Designing a minibinder for the Escherichia coli head-tail connector protein

Target sequence: MDSDDDAEDVMLELYLNASLKHAEKIVNRHLYDDAVPEDDPDGLVIDDDVKLALMLLVSHWYENREPVSHDSVNTIPFGVEAILKQHRKRPGT

Starting binder: SNIFEDVLEFPPEKKDELSEILREIAEAGDDPEKEEEIKKSLKNVFRELLEENGLKYSDEEIERSAEEFFYLLKALNEIWERSMRRLLRKRNQ

Predicted starting complex, target first:
């Protein structure tokens, strides 16, 4: 079925993958669905609050998708940043 | 004036309410009675966040924005289950 909904789903999927990468940079940890593997003990299992942060970040990008600007790549809403920084792994521990 | 962007500045205390709403969306399926209850909860969270921050929007504006956000979260949850969980599960190998 040829539909504009398919293109929107692709864009949302791309934003969701990008949100994962952004969140990993902020927390300085890899994110996992169920369990942290033995070879990455600093990993973080995605709980409800991290999932919320990822979806809020996607929603922020989706609402602003029409103008693509380099200035927007450094902006993360305060509520999203606050959630993610609670999970940040400190360097050199 | 962008109501959604104002809501994204929410204090961390509201994260638990939004996380619960996201969980309810994931569990509701297509049950219209549950969806109406979830929309009502989201509208109340939007109203509280805006009032606590001294922002004045009409009830109609708040309700419309919360309803639009509900449908965006529903779409994102479907993509999450279809695509993101597969990506994240590969990291556990």
């Amino acid at each position: 079925m040829d539909s504009d909904d398919d293109a929107e789903d692709v864009m949302l999927e791309l934003y969701l993958n990008a949100s994962l990468k952004h969140a990993e940079k902020i927390v300085n940890r890899h994110l996992y669905d169920d369990a942290v593997p033995e070879d990455d003990p600093d990993g973080l299992v995605i709980d409800d609050d991290v999932k919320l942060a990822l979806m809020l970040l996607v929603s922020h990008w989706y609402e602003n998708r029409e103008p693509v600007s380099h200035d927007s790549v450094n902006t993360i809403p305060f509520g999203v940043e606050a959630i993610l920084k609670q999970h940040r792994k400190r360097p050199g521990t | 004036s962008n109501i959604f962007e104002d809501v994204l500045e929410f204090p961390p205390e509201k994260k638990d309410e939004l996380s619960e709403i996201l969980r309810e969306i994931a569990e509701a399926g297509d049950d219209p009675e549950k969806e109406e209850e979830i929309k009502k909860s989201l509208k109340n969270v939007f109203r509280e966040l805006l009032e606590e921050n001294g922002l004045k929007y009409s009830d109609e504006e708040i309700e419309r924005s919360a309803e639009e956000f509900f449908y965006l979260l529903k779409a994102l949850n479907e993509i999450w289950e279809r695509s993101m969980r597969r990506l994240l599960r590969k990291r556990n190998q």

All structures and changes in binding described here come from computation, and none has been measured.

Round 1. The starting binder is the first reference. L22F mutates a leucine that rests against target K51, L52 and M55. With the reference as the baseline, it lowers predicted affinity. The phenylalanine keeps those neighbors, but binder F4 and E5 lose their contacts with target H60, E63 and N64. The larger ring may shift how the binder sits.

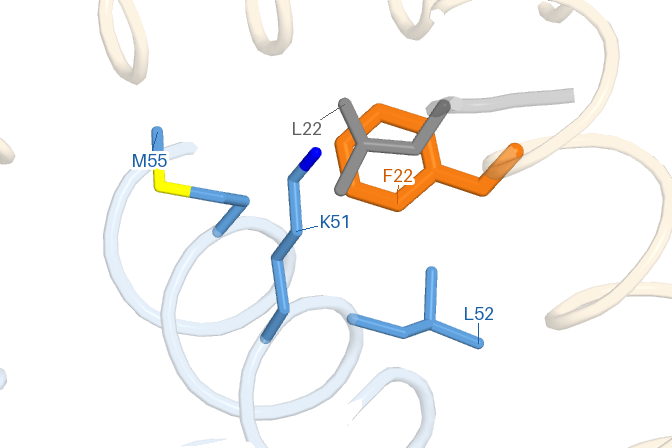
L22F beside target K51, L52 and M55, with the old side chain in gray, the new one in orange and target residues in blue. The close-ups each come from a single predicted structure, whose polar contacts are dashed; the description keeps to bonds found in a majority of the models.

Round 2. L18V shortens a leucine that touches target L52. The predicted consequence is weakened binding. Valine still reaches L52, but with one carbon fewer it probably fills the space less snugly.

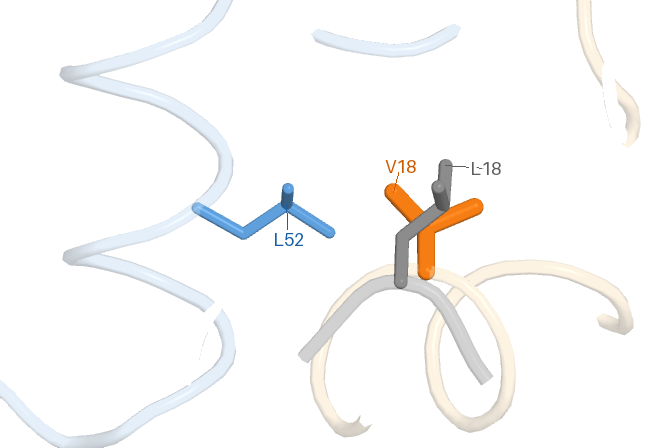
L18V beside target L52.

Round 3. E5A+R85K replaces a glutamate hydrogen-bonded to target H60 and N64, and an arginine salt-bridged to target D33. As far as predicted binding goes, the pair is neutral, so the reference stays. The alanine has no lasting partner, and the lysine touches D33 without a salt bridge. These polar links seem to add little, perhaps because water competes for them.

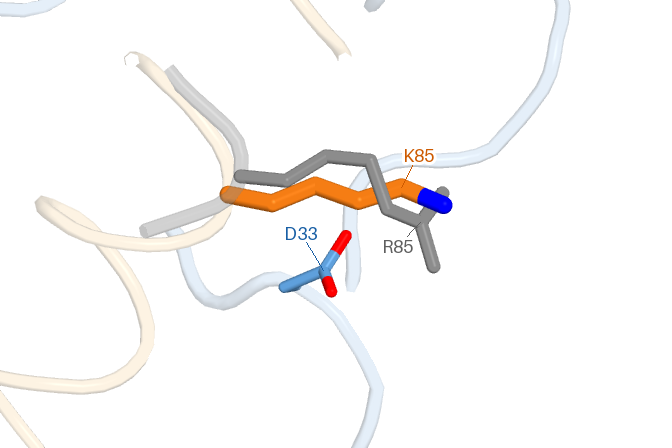
R85K beside target D33.

Round 4. L72Y+L76K changes two leucines, the first lying against target L12, S59 and Y62, the second against target L12, M55 and V58. Relative to the reference, predicted affinity falls sharply. The tyrosine hydrogen-bonds to S59, while the lysine touches M55 and pairs with target E63 in a shifted pose. Trading hydrophobic contact for polar bonds is the likely cost, though neither mutation can be blamed alone.

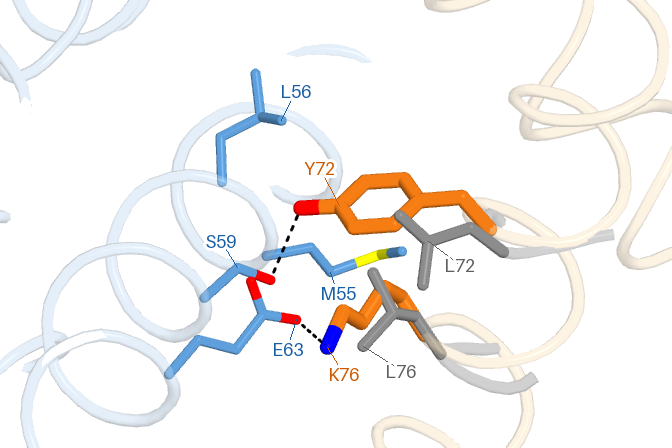
L72Y+L76K near target M55, L56, S59 and E63, with the old binder laid onto the new pose.

Round 5. R23Q replaces an arginine that forms a salt bridge with target D48. The modelled consequence is preserved binding, and the reference is unchanged. Glutamine only grazes D48, which suggests that this charge pair is dispensable.

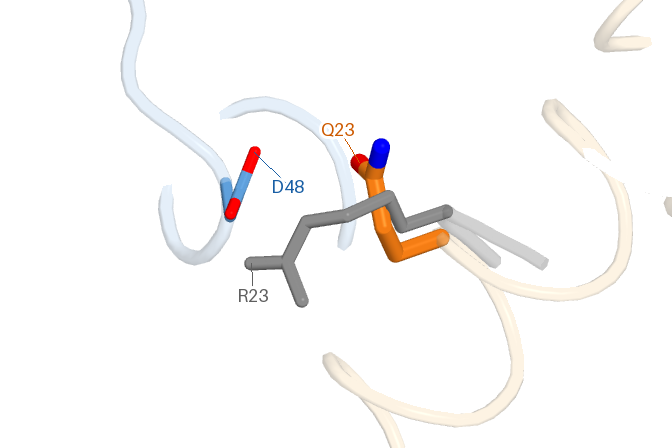
R23Q beside target D48.

Round 6. L18K+R85I alters the leucine against target L52 and the arginine paired with target D33. For predicted binding, the combination is strongly detrimental. Both new residues touch the same partners, but the salt bridge is gone and binder L88 leaves target I46. Since round 3 tolerates losing that bridge, a charge beside hydrophobic L52 is the likelier culprit, although it is not tested alone.

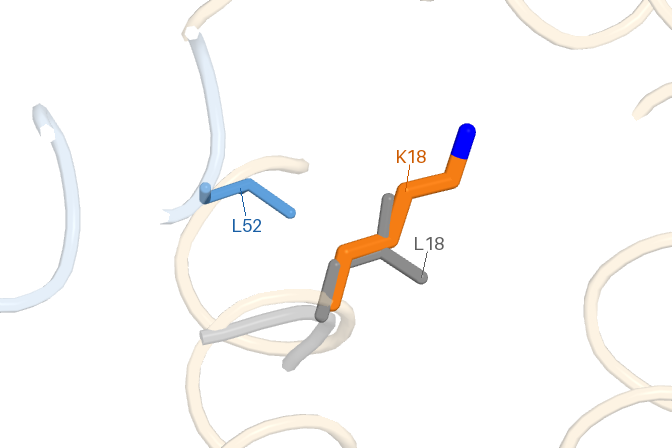
L18K beside target L52.

Round 7. E81Y replaces a glutamate that only brushes target K51. Predicted affinity stays near baseline, and the mutation is not kept. The tyrosine hydrogen-bonds to K51, binder M84 reaches target N17, and binder R89 pairs with target D34. Additional contacts need not bring a net gain.

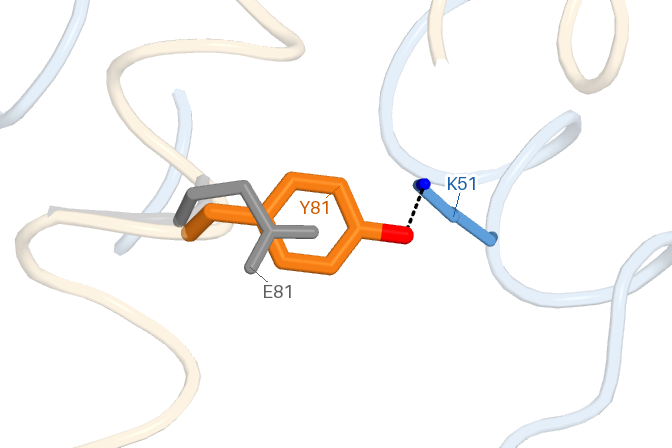
E81Y beside target K51.

Round 8. P11M+N44D changes a loop proline and an asparagine in the binder's third helix, neither in steady contact with the target. The expected consequence is preserved binding, leaving the reference in place. The aspartate gains no partner, while the methionine settles against target L52, L56 and I83. Binder L8, however, loses its backbone hydrogen bond to target G79, so gain and loss may cancel.

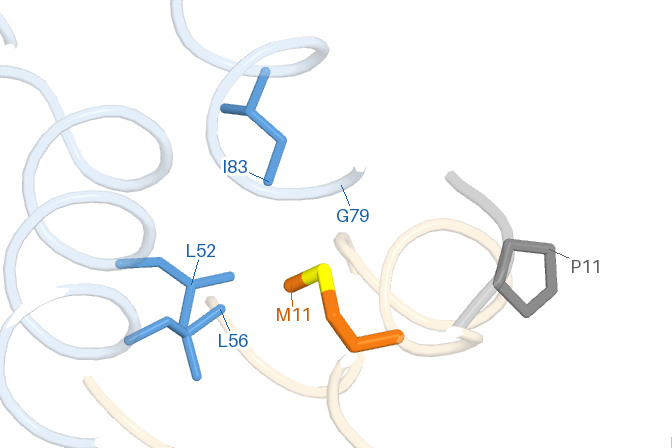
P11M near target L52, L56, G79 and I83, with the old binder laid onto the new pose.

Round 9. L76F enlarges the leucine that meets target L12, M55 and V58. As far as computed binding goes, it is detrimental. The ring keeps M55 and V58 but exchanges L12 for target L16 and K51, and binder L8 comes away from target L56 and H60. As with the lysine in round 4, contact with L12 is lost, suggesting that leucine's shape matters as well as its hydrophobicity.

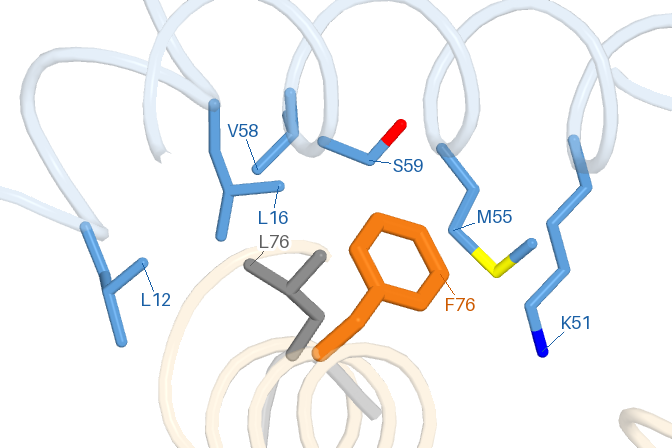
L76F among target L12, L16, K51, M55, V58 and S59.

Round 10. K15R replaces a lysine that salt-bridges to target D49, touches target I83 and hydrogen-bonds to target Q86. Predicted affinity remains about that of the reference, which is retained. Arginine keeps only I83, and contacts around the binder's N-terminus rearrange. The lysine's polar bonds appear to be inessential.

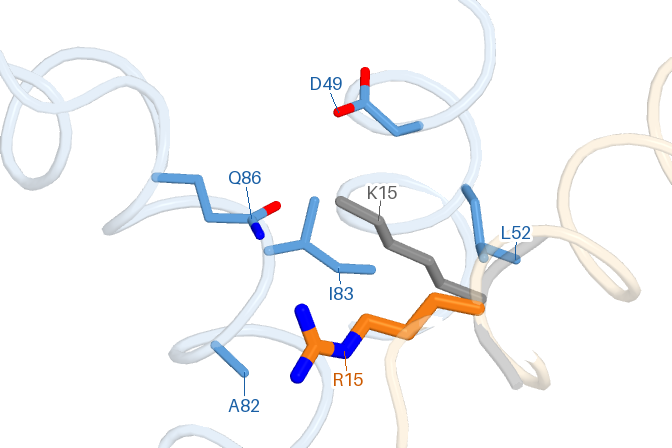
K15R near target D49, L52, A82, I83 and Q86.

Round 11. W80D+M84L replaces a tryptophan nestled among target L16, I46, K51, L54 and M55, and a methionine against target L16 and L20. The predicted consequence is greatly weakened binding. The binder can no longer be placed reliably, so its new contacts are unknown. Swapping a large ring for a small charged group in a mostly hydrophobic pocket is the probable cause, though M84L may contribute.

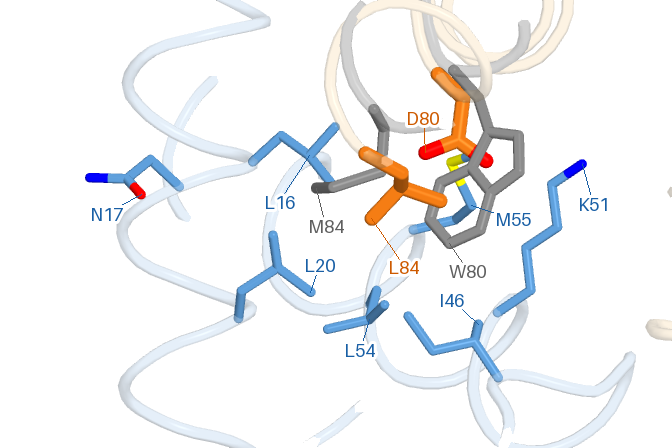
W80D+M84L with target L16, N17, L20, I46, K51, L54 and M55.

Round 12. E9W+R23H changes a glutamate that skims target P77, F78 and G79, and the arginine paired with target D48. For modelled binding, the pair is detrimental. Tryptophan lies against P77 and F78, and histidine hydrogen-bonds to D48. These contacts do not explain the decline. The tolerance of R23Q casts some suspicion on the bulky tryptophan, without isolating it.

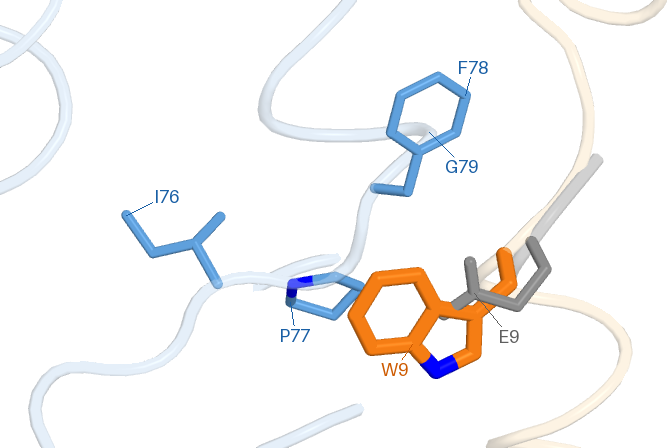
E9W near target I76, P77, F78 and G79.

Round 13. D6A+K15Q replaces an aspartate with no stable target partner and the lysine that contacts target D49, I83 and Q86. Against the reference, it raises predicted affinity, and this design becomes the new reference. Alanine makes no steady contact, while glutamine keeps I83 and Q86 without the D49 salt bridge. The contacts offer no clear explanation. Alanine may stabilize the first helix or ease repulsion from this acidic target, but the credit belongs to the pair.

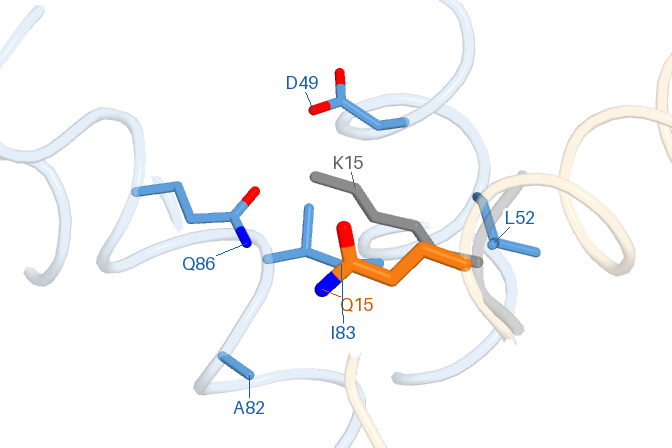
K15Q near target D49, L52, A82, I83 and Q86.

Round 14. L8Y mutates a leucine that touches target L56, H60 and P77 and shares a backbone hydrogen bond with target G79. The computed consequence is weakened binding. Tyrosine retains all this and adds hydrogen bonds to target S59 and the H60 backbone. However, binder F4 loses S59, and binder E5 loses H60 and target N64, so the ring probably crowds its neighbors.

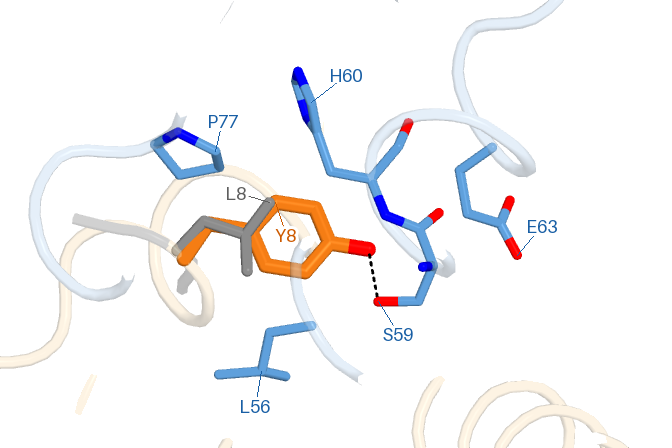
L8Y near target L56, S59, H60, E63 and P77.

Round 15. R82K replaces an arginine salt-bridged to target D9. As far as predicted binding goes, it is neutral, and the reference keeps its arginine. The lysine finds no regular partner, so this bridge also seems to contribute little.

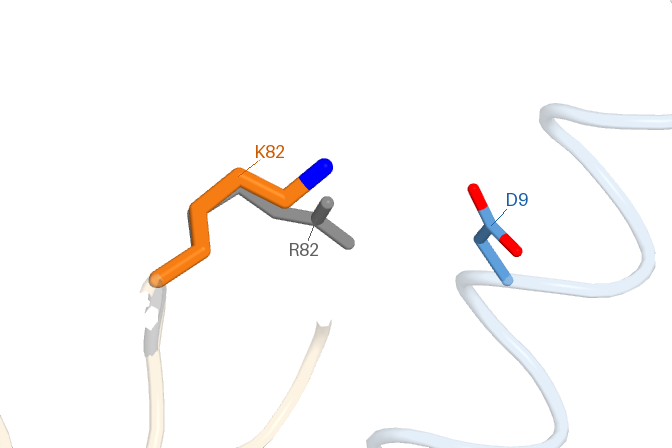
R82K beside target D9.

Round 16. F10H+L18A changes a loop phenylalanine that covers target L56, G79 and I83, and the leucine against target L52. Predicted affinity drops far below that of the reference. Histidine holds no steady contact, while alanine still touches L52. Both mutations remove hydrophobic surface, which probably explains the loss, but their shares cannot be separated.

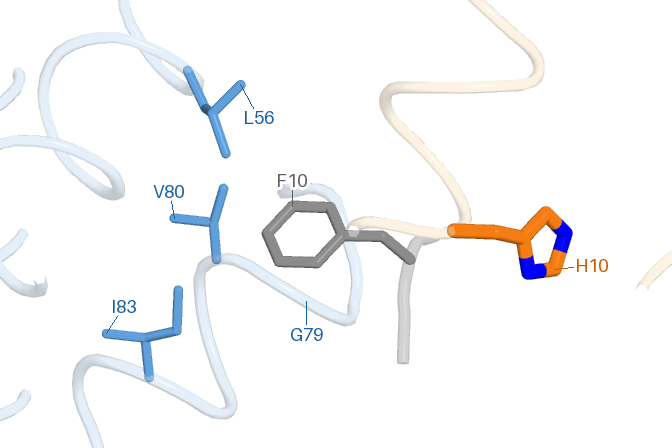
F10H near target L56, G79, V80 and I83.

Round 17. F69Y adds a hydroxyl to a ring that rests on target L56. The expected consequence is weakened binding. Tyrosine keeps L56 and hydrogen-bonds to target S59, which binder F4 no longer touches. The new bond may not repay the cost of stripping water from the hydroxyl and displacing that neighbor.

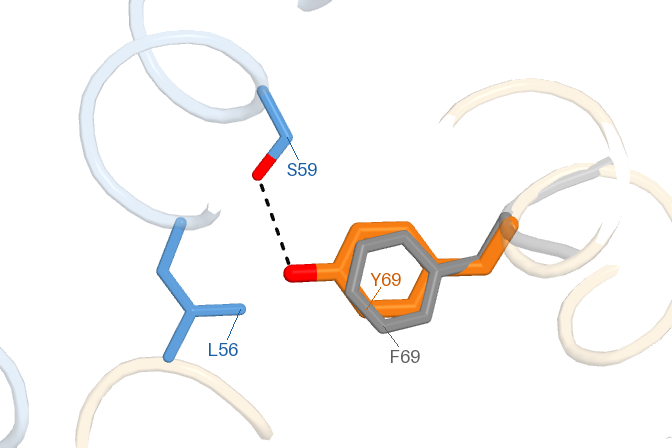
F69Y beside target L56 and S59.

Round 18. L88I replaces a leucine in contact with target L20, D33 and I46. For predicted binding it is beneficial, and it joins the reference. Isoleucine keeps L20 and D33 and trades I46 for target Y32. Binder L87 now meets target L16 and N17, and binder R91 lies against target E24, although binder F10 loses target I83. The different branching plausibly seats the end of the last helix more closely.

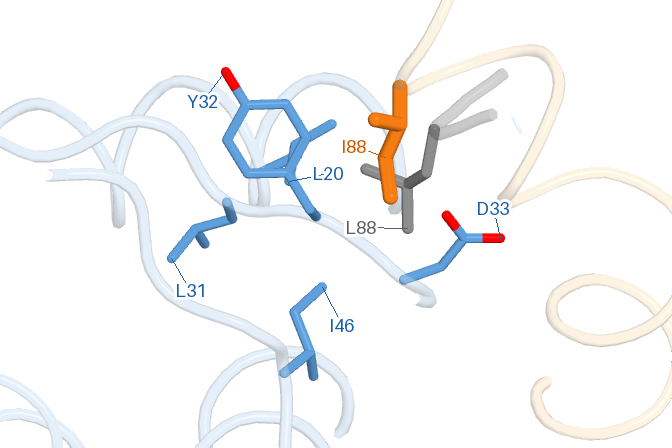
L88I near target L20, L31, Y32, D33 and I46.

The best design overall carries D6A+K15Q+L88I. It has a confidently modelled interface and is predicted to bind more tightly than the starting binder.

Final binder: SNIFEAVLEFPPEKQDELSEILREIAEAGDDPEKEEEIKKSLKNVFRELLEENGLKYSDEEIERSAEEFFYLLKALNEIWERSMRRLIRKRNQ

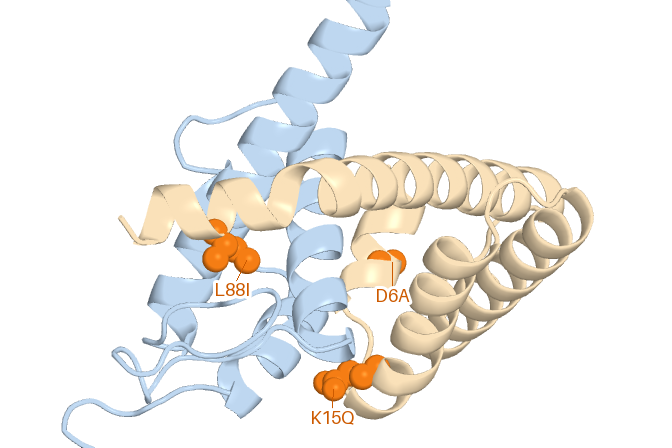
The whole final complex, with the target in pale blue, the binder in pale orange and side chains that differ from the start as orange spheres.

For this target, the predictions favor closely fitted hydrophobic side chains. Binder L18 and L22 cover target L52 and M55, binder L76 meets target L12, M55 and V58, and binder L8 and F69 meet target L56. Each does better than the substitutes tried alone. Binder F10, L72 and W80 also appear to carry the interface, though they are changed only in pairs. At binder position 88, isoleucine is preferred to leucine beside target L20 and Y32, and A6 with Q15 is favored as a combination.

The salt bridges from binder positions 15, 23, 82 and 85 appear optional, and a charge is unnecessary at 15 or 23. The predictions argue against charged or smaller residues in the hydrophobic patches, against aromatic rings at binder positions 8, 22 and 76, and against tyrosines that reach for target S59, since every design gaining that tyrosine hydrogen bond is expected to bind more weakly.